Editing a nanobody against limonene-1,2-epoxide hydrolase

The target was limonene-1,2-epoxide hydrolase from Nocardia seriolae, possibly one domain of it: MSTTPETRTVIENYIRAMLARFDTTAPITQEVHGVLADGDRAVAEWTTRATTAAGEEYVNDVVITFRVTGGRIAEAREHFDTAYAARLLFNAG

The starting binder was a nanobody: DVQLQESGGGLVQAGGSLRLSCAASGSETFFFEMGWWRQAPGKEREFVARIIIANFTQLADSVKGRFTISIDSAENTLALQMNRLKPEDTAVYYCFAGSLDSYWGQGTQVTVSS

In silico complex, binder last:
């Protein structure tokens, strides 16, 4: 079972990889608000910002819960405003 | 370790449709990005479509309006629906998944005849 500091480090490394990937592909940005860890579980929170194909601003707050095993993310559950995403990204009512 | 396996490629006449699928298996189940790249003979691999965090999707300009990318949460598979196919869509299509590491599938051939 991963310790709290080990879990935090794993999640921070994954977030760093995500940020590096999207920092080179403007206009997508991720504003990270923090990582909380307890044992082998963690929660990360950030805001995703992007420009849609129609030229509109897409802004969605994201929370992901994680379980870490063997230095890797074993489980993750992503939470964000799905109704908003559907309206802006897919033109669905 | 992670393996990506594509399926659904083939030969189709211009104007036709194909649906590609990609299944991920292995020790890692979460990815910040999943998508499709393609490579035609003599050309560099190029972006086609991706889904990232918060369900944000991007498509290359050349396929907008014709291709749709989705994730089947029940099957945990990535799909690319390709409609109104053109000969210039002929390529090997690669599934991609990105997390701490980057993972690529072996590719599936799509051939569009005139």
């Amino acid at each position: 079972m991963s310790t709290t500091p080990e879990t935090r480090t794993v999640i921070e490394n994954y977030i760093r990889a995500m940020l590096a990937r999207f920092d080179t592909t403007a206009p997508i940005t991720q504003e990270v608000h923090g990582v909380l860890a307890d044992g082998d579980r963690a929660v990360a929170e950030w805001t995703t910002r992007a420009t849609t194909a129609a030229g509109e601003e897409y802004v969605n707050d994201v929370v992901i819960t994680f379980r870490v095993t063997g230095g890797r993310i074993a489980e993750a559950r992503e939470h964000f405003d799905t109704a908003y995403a559907a309206r802006l990204l897919f033109n669905a009512g | 370790d992670v393996q990506l396996q594509e399926s659904g490629g083939g030969l189709v006449q211009a104007g036709g449709s194909l649906r590609l699928s990609c299944a991920a298996s292995g020790s890692e189940t979460f990815f910040f990005e999943m998508g499709w790249w393609r490579q035609a003979p003599g050309k560099e691999r190029e972006f086609v479509a991706r889904i990232i965090i918060a369900n944000f999707t991007q498509l290359a300009d050349s396929v907008k309006g014709r291709f749709t990318i989705s994730i089947d949460s029940a099957e945990n598979t990535l799909a690319l629906q390709m409609n109104r196919l053109k000969p210039e869509d002929t390529a090997v299509y690669y599934c991609f998944a990105g997390s701490l590491d980057s993972y690529w599938g072996q590719g599936t051939q799509v051939t569009v005849s005139s």

Residues are numbered sequentially along each chain, not by an antibody scheme. The nanobody's CDR1 and CDR3 loops met a target helix bearing Y14, M18, R21 and F22, and reached R72 on a strand. CDR2 lay against a largely hydrophobic target surface including I28, W46, Y58 and F80. All structures and changes in binding were computed, and none was measured.

Step 1 made E28→A/F32→N/D101→M. Binder E28 had formed a salt bridge with target R72, which D101 only grazed, and F32 had rested against target Y14 and M18. Predicted affinity fell sharply from the start. No reliable pose emerged, perhaps because an ion pair and an aromatic contact were removed together.

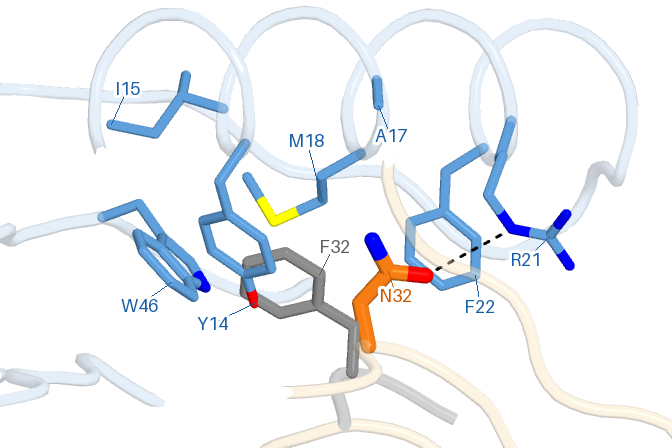
F32→N near target Y14 and M18, with the old side chain gray, the new one orange and target residues blue. Only one of the repeated predictions is pictured each time, with dashes for its possible hydrogen bonds; a bond that most other predictions lack is treated as absent in the text.

Step 2 tried I53→P/L100→V. I53 had touched target W46, V62 and E78, and L100 target N13 and Y14. The variant ranked higher and became the running best. P53 met target F22 and W46, V100 kept target Y14, and binder A54 gained target N60. Proline may have steadied CDR2 while keeping it nonpolar, although the edits' effects could not be separated.

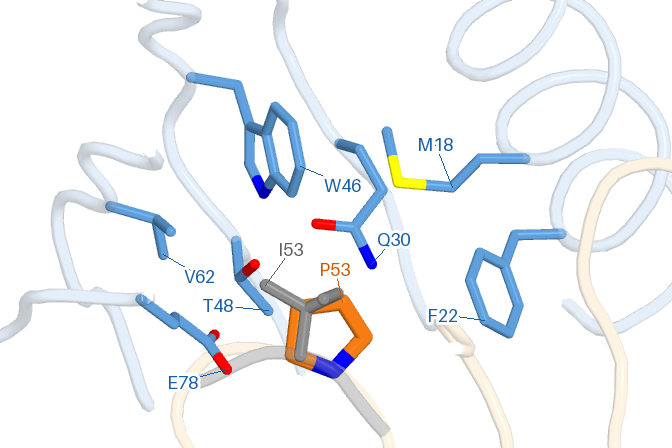
I53→P among target F22, W46, V62 and E78.

In step 3, E33→R/N55→G replaced a glutamate that paired with target R21 and touched F22, and an asparagine beside target F80. The modelled interaction became much weaker, with no dependable placement. Arginine facing arginine would be expected to repel, and glycine may also have loosened the loop.

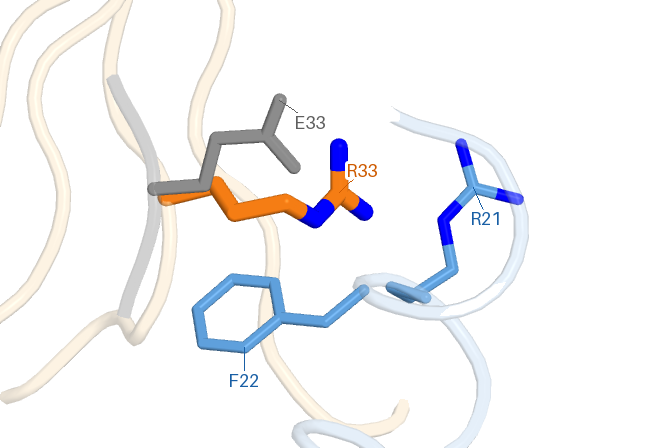
E33→R beside target R21 and F22.

Step 4 introduced F32→P/I52→S. In the running best, F32 covered target Y14, A17, M18, R21 and F22, and its backbone hydrogen-bonded to Y14; I52 lay against target F22 and I28. The pair was predicted to diminish binding greatly. The pose was uncertain, but both edits removed nonpolar bulk, and proline also lacks a backbone hydrogen-bond donor.

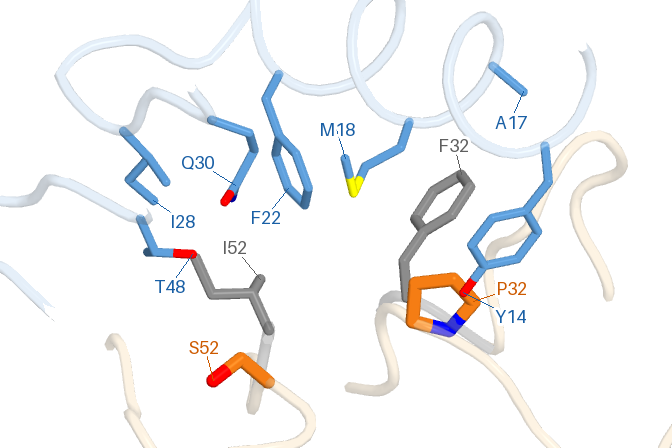
F32→P/I52→S laid onto the earlier pose, near target Y14, M18, F22 and I28.

Step 5 combined R50→L/P53→D/A54→N. R50 had touched target F22 and T25, close to the like charge of R21. P53 had met target F22 and W46, and the A54 backbone had hydrogen-bonded to target Y58 and E78. This design ranked far lower and could not be placed with confidence. Burying aspartate among aromatic rings was one plausible cost.

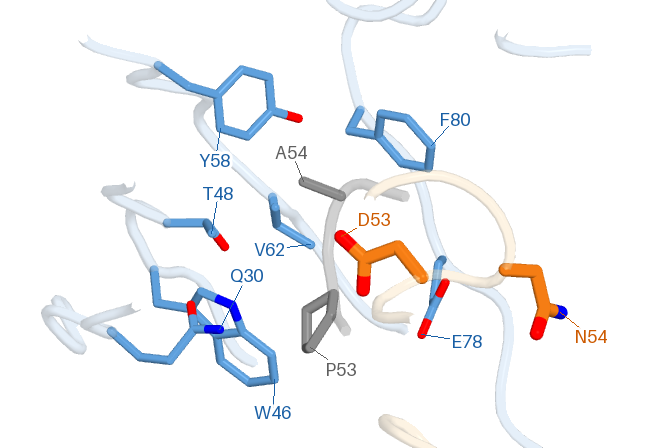
P53→D/A54→N near target W46, Y58 and E78.

Step 6, F32→I/P53→Q, altered the ring on the target helix and the proline beside target F22 and W46. Predicted affinity dropped steeply. I32 still packed against the same helix residues, and Q53 hydrogen-bonded to target Y14 and Q30. Those bonds may not have repaid the cost of stripping water from an amide and losing proline's rigidity.

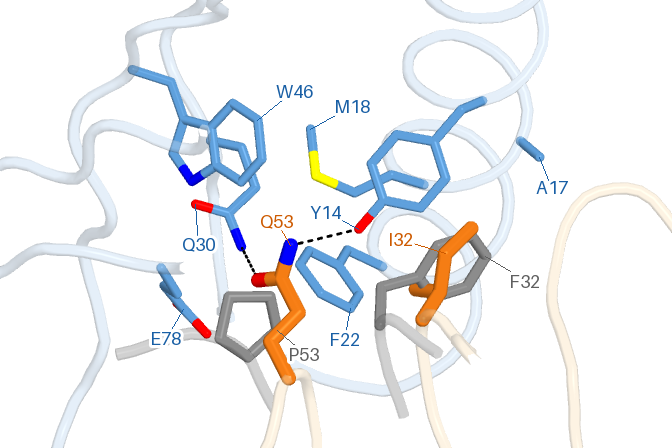
F32→I/P53→Q with target Y14, F22, Q30 and W46.

Step 7 made F32→G/I52→K, at positions that shared target F22 and reached M18 and I28, respectively. A far weaker modelled interaction resulted, without a trustworthy pose. Glycine probably left the helix uncovered, while lysine brought charge to a nonpolar patch.

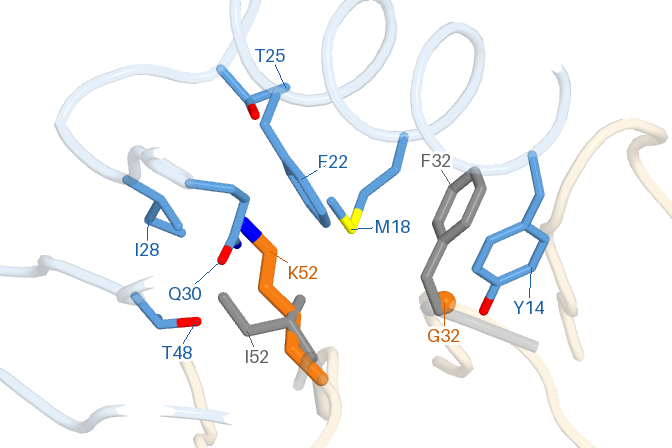
F32→G/I52→K laid onto the earlier pose, near target M18, F22 and I28.

Step 8 tested F32→I/A54→T/N55→R. F32 had covered the target helix, A54 had touched target Y58, N60 and F80, and N55 also met F80. Predicted affinity was about unchanged, and the running best stayed. I32 retained most helix contacts, T54 added a side-chain hydrogen bond to target Y58, and R55 kept target F80. Isoleucine thus seemed tolerable, pointing to glutamine as the problem in step 6, unless the accompanying edits compensated here.

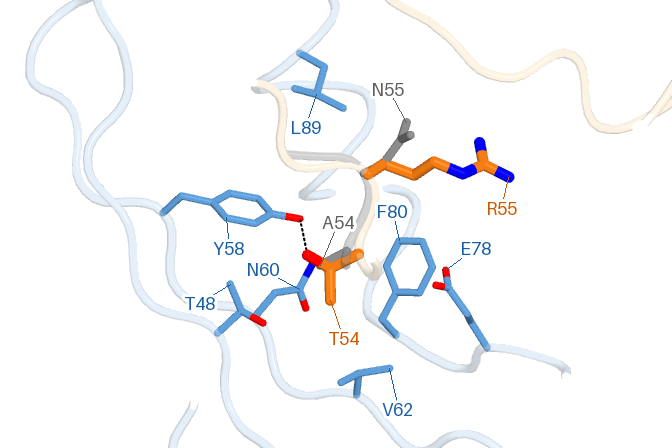
A54→T/N55→R near target Y58, N60, V62 and F80.

In step 9, F32→E/T57→K changed the same helix-facing ring and a threonine that brushed target L89. The variant ranked much lower. Its pose was unresolved, but a carboxylate would probably be poorly solvated against target Y14, M18 and F22, even with R21 nearby.

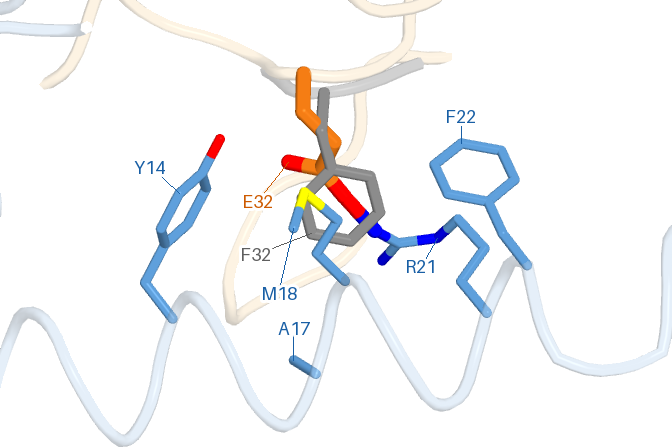
F32→E beside target Y14, M18, R21 and F22.

Step 10 made T29→N/Q58→E. Binder T29 had hydrogen-bonded to the backbone of target A74, and binder Q58 had leaned on target I28. The modelled interaction held roughly level, and neither edit was kept. N29 had no lasting contact and E58 only skimmed target I28, suggesting that the original contacts contributed little.

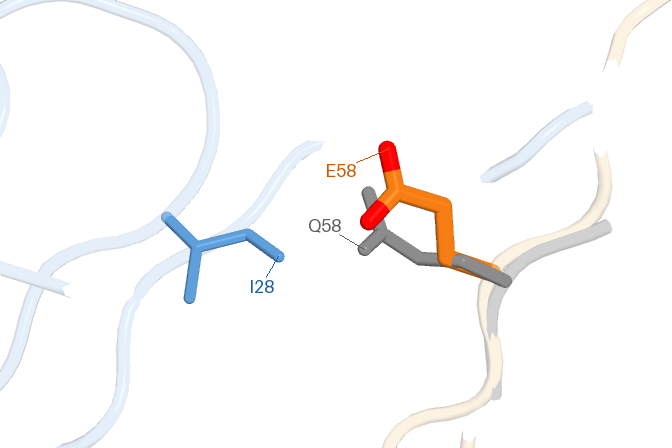
Q58→E next to target I28.

Step 11, T29→Q/F56→Y, changed that threonine again, along with a ring set among target I28, A50, T51, T52, Y58 and L89. Predicted affinity fell. Y56 hydrogen-bonded to the backbone of target T51 but lost T52 and L89, and Q29 scarcely reached target A74. The added hydroxyl may have shifted the ring from a snug position.

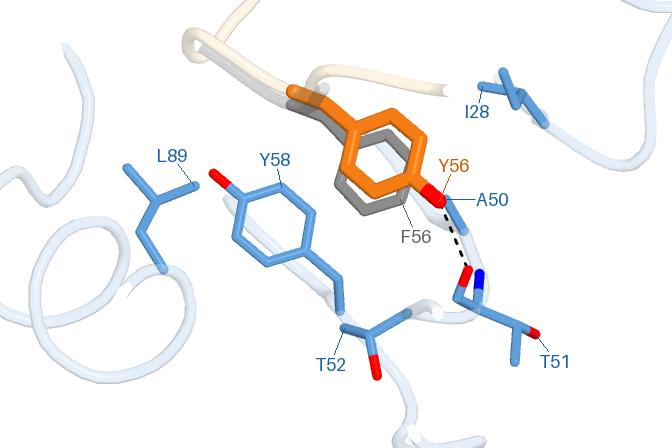
F56→Y among target I28, T51, Y58 and L89.

Step 12 introduced T29→S/F30→V/N55→A. T29 had bonded to target A74, F30 had touched target Y14, I64, F66 and A76, and N55 target F80. The combination was predicted to boost binding, and all three edits were carried forward. S29 made no persistent contact, V30 met target Y14, I73 and A76, and A55 kept target F80. Smaller side chains may have fitted more easily, though the contacts offered no clear explanation.

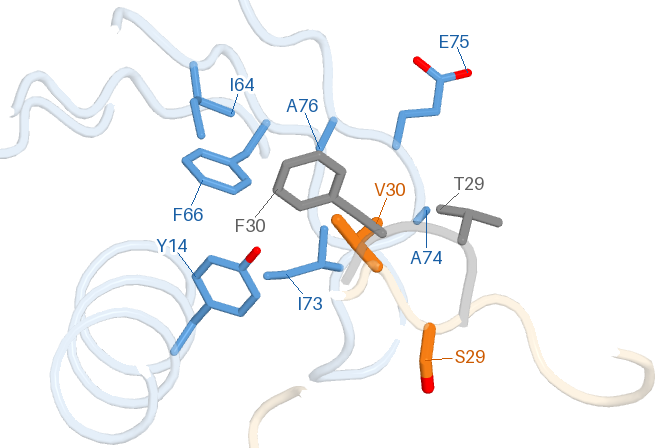
T29→S/F30→V near target Y14, I73, A74 and A76.

Step 13 tried E28→V/I52→L. Binder E28 had paired with target R72, and I52 had contacted target F22 and I28. Predicted affinity rose, making this the running best. V28 had no stable partner, L52 kept the isoleucine's neighbours, and binder S29 gained a hydrogen bond to the backbone of target A76. Leucine's shape may have suited the patch, and the E28 salt bridge appeared dispensable, casting suspicion on F32→N in step 1.

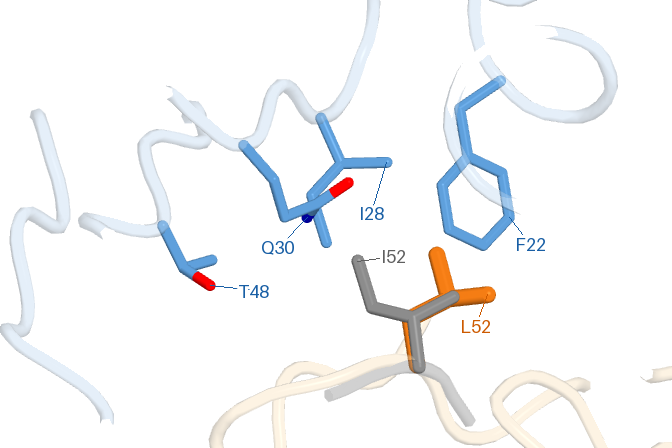
I52→L beside target F22 and I28.

In step 14, F32→L/S99→D replaced the ring spanning the target helix and a serine lightly touching target Y14 and A17. The modelled interaction weakened greatly. L32 lacked the contacts with target A17 and R21, the D99 backbone bonded to R21, and binder V100 moved from target Y14 to A17. Reduced helix coverage, the new charge or both may have been responsible.

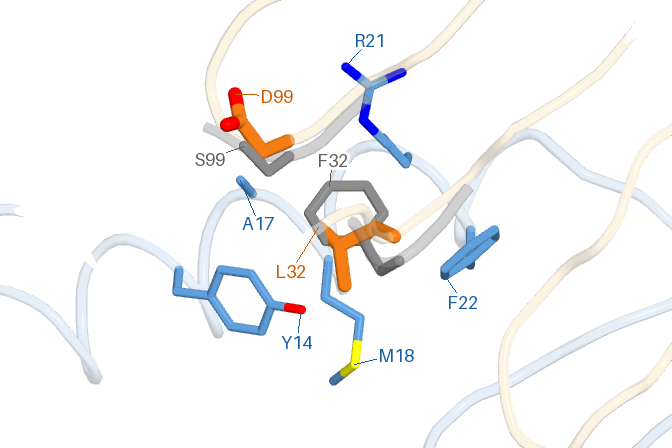
F32→L/S99→D with target Y14, A17 and R21.

Step 15, E33→A/F96→D, changed residues that held target R21, E33 by charge and F96 by packing. The design ranked far lower. A33 hardly reached the target, D96 took over the salt bridge, and binder F32 shifted toward target I64 and E78. Relocating the acid apparently could not replace the original arrangement around the arginine.

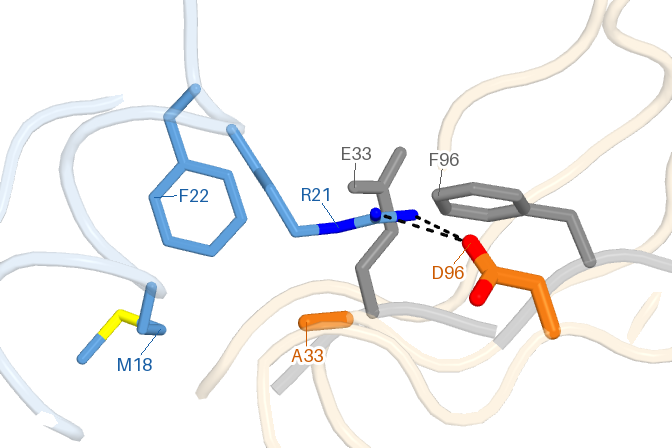
E33→A/F96→D around target M18, R21 and F22.

Step 16 made S27→V/P53→T. S27 had grazed target A74, while P53 by then lay against target F22 and Q30. A large loss of binding was predicted. V27 remained peripheral, T53 hydrogen-bonded to target Q30 and touched W46, and binder S29 lost its bond to target A76. As with glutamine, a polar contact seemed a poor exchange for proline.

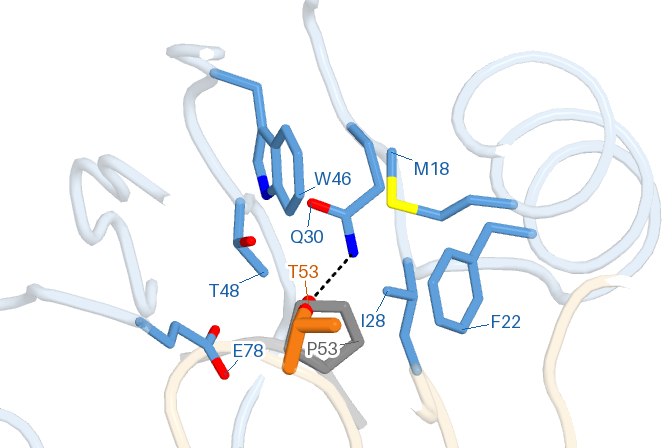
P53→T among target F22, Q30 and W46.

Step 17 combined F32→D/L52→T/F56→M. F32 had covered the target helix, L52 target F22 and I28, and F56 the target patch around A50, Y58 and L89. Predicted affinity fell heavily, and no convincing pose was found. Disturbing these hydrophobic contacts together was the likely cause.

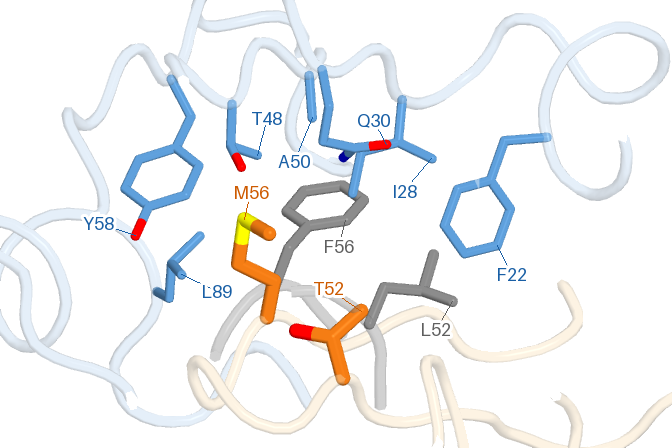
L52→T/F56→M laid onto the earlier pose, near target F22, I28, Y58 and L89.

Step 18 tested E33→Y/Q58→Y. E33 had paired with target R21, and binder Q58 had only brushed target P27. The variant ranked far below the running best, and its placement was uncertain. Losing the charge partner for target R21 probably mattered, although the added rings could also have crowded the interface.

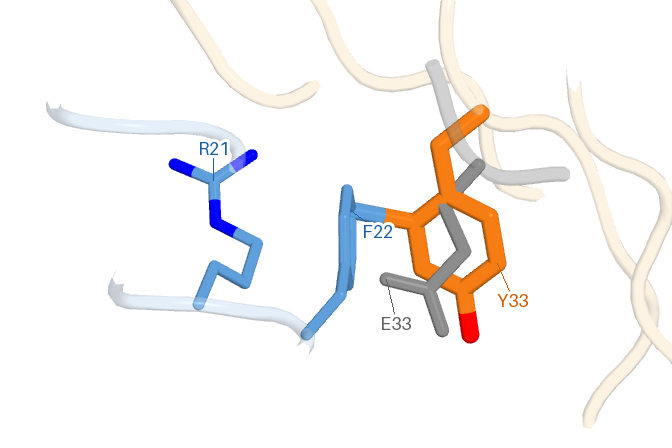
E33→Y beside target R21 and F22.

The best design overall came from step 13, carried E28→V/T29→S/F30→V/I52→L/I53→P/N55→A/L100→V, and ranked far higher than the start, with a confidently predicted interface: DVQLQESGGGLVQAGGSLRLSCAASGSVSVFFEMGWWRQAPGKEREFVARILPAAFTQLADSVKGRFTISIDSAENTLALQMNRLKPEDTAVYYCFAGSVDSYWGQGTQVTVSS

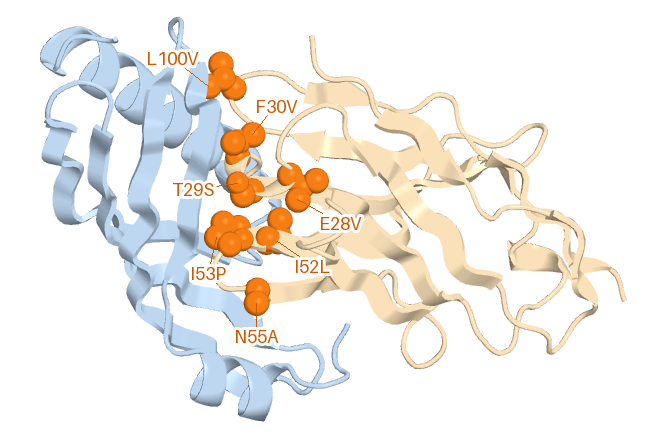
The final complex, with the target pale blue, the binder pale orange and side chains differing from the start as orange spheres.

The predictions favored a binder that covered the target helix with a large hydrophobic side chain at position 32, preferably phenylalanine, and held target R21 with an acidic E33 and an aromatic F96. In CDR2 they favored an aliphatic residue at 52 against target F22 and I28, proline at 53, a backbone at 54 able to hydrogen-bond to target Y58 and E78, and phenylalanine at 56. Small residues suited binder positions 29, 30 and 55, and position 28 needed no acid. Because edits always came in groups, these preferences remained inferences. The predictions argued against polar residues, glycine or proline at 32, polar or charged residues at 52 and 53, removing the acid at 33, and trading close nonpolar packing for an extra hydrogen bond.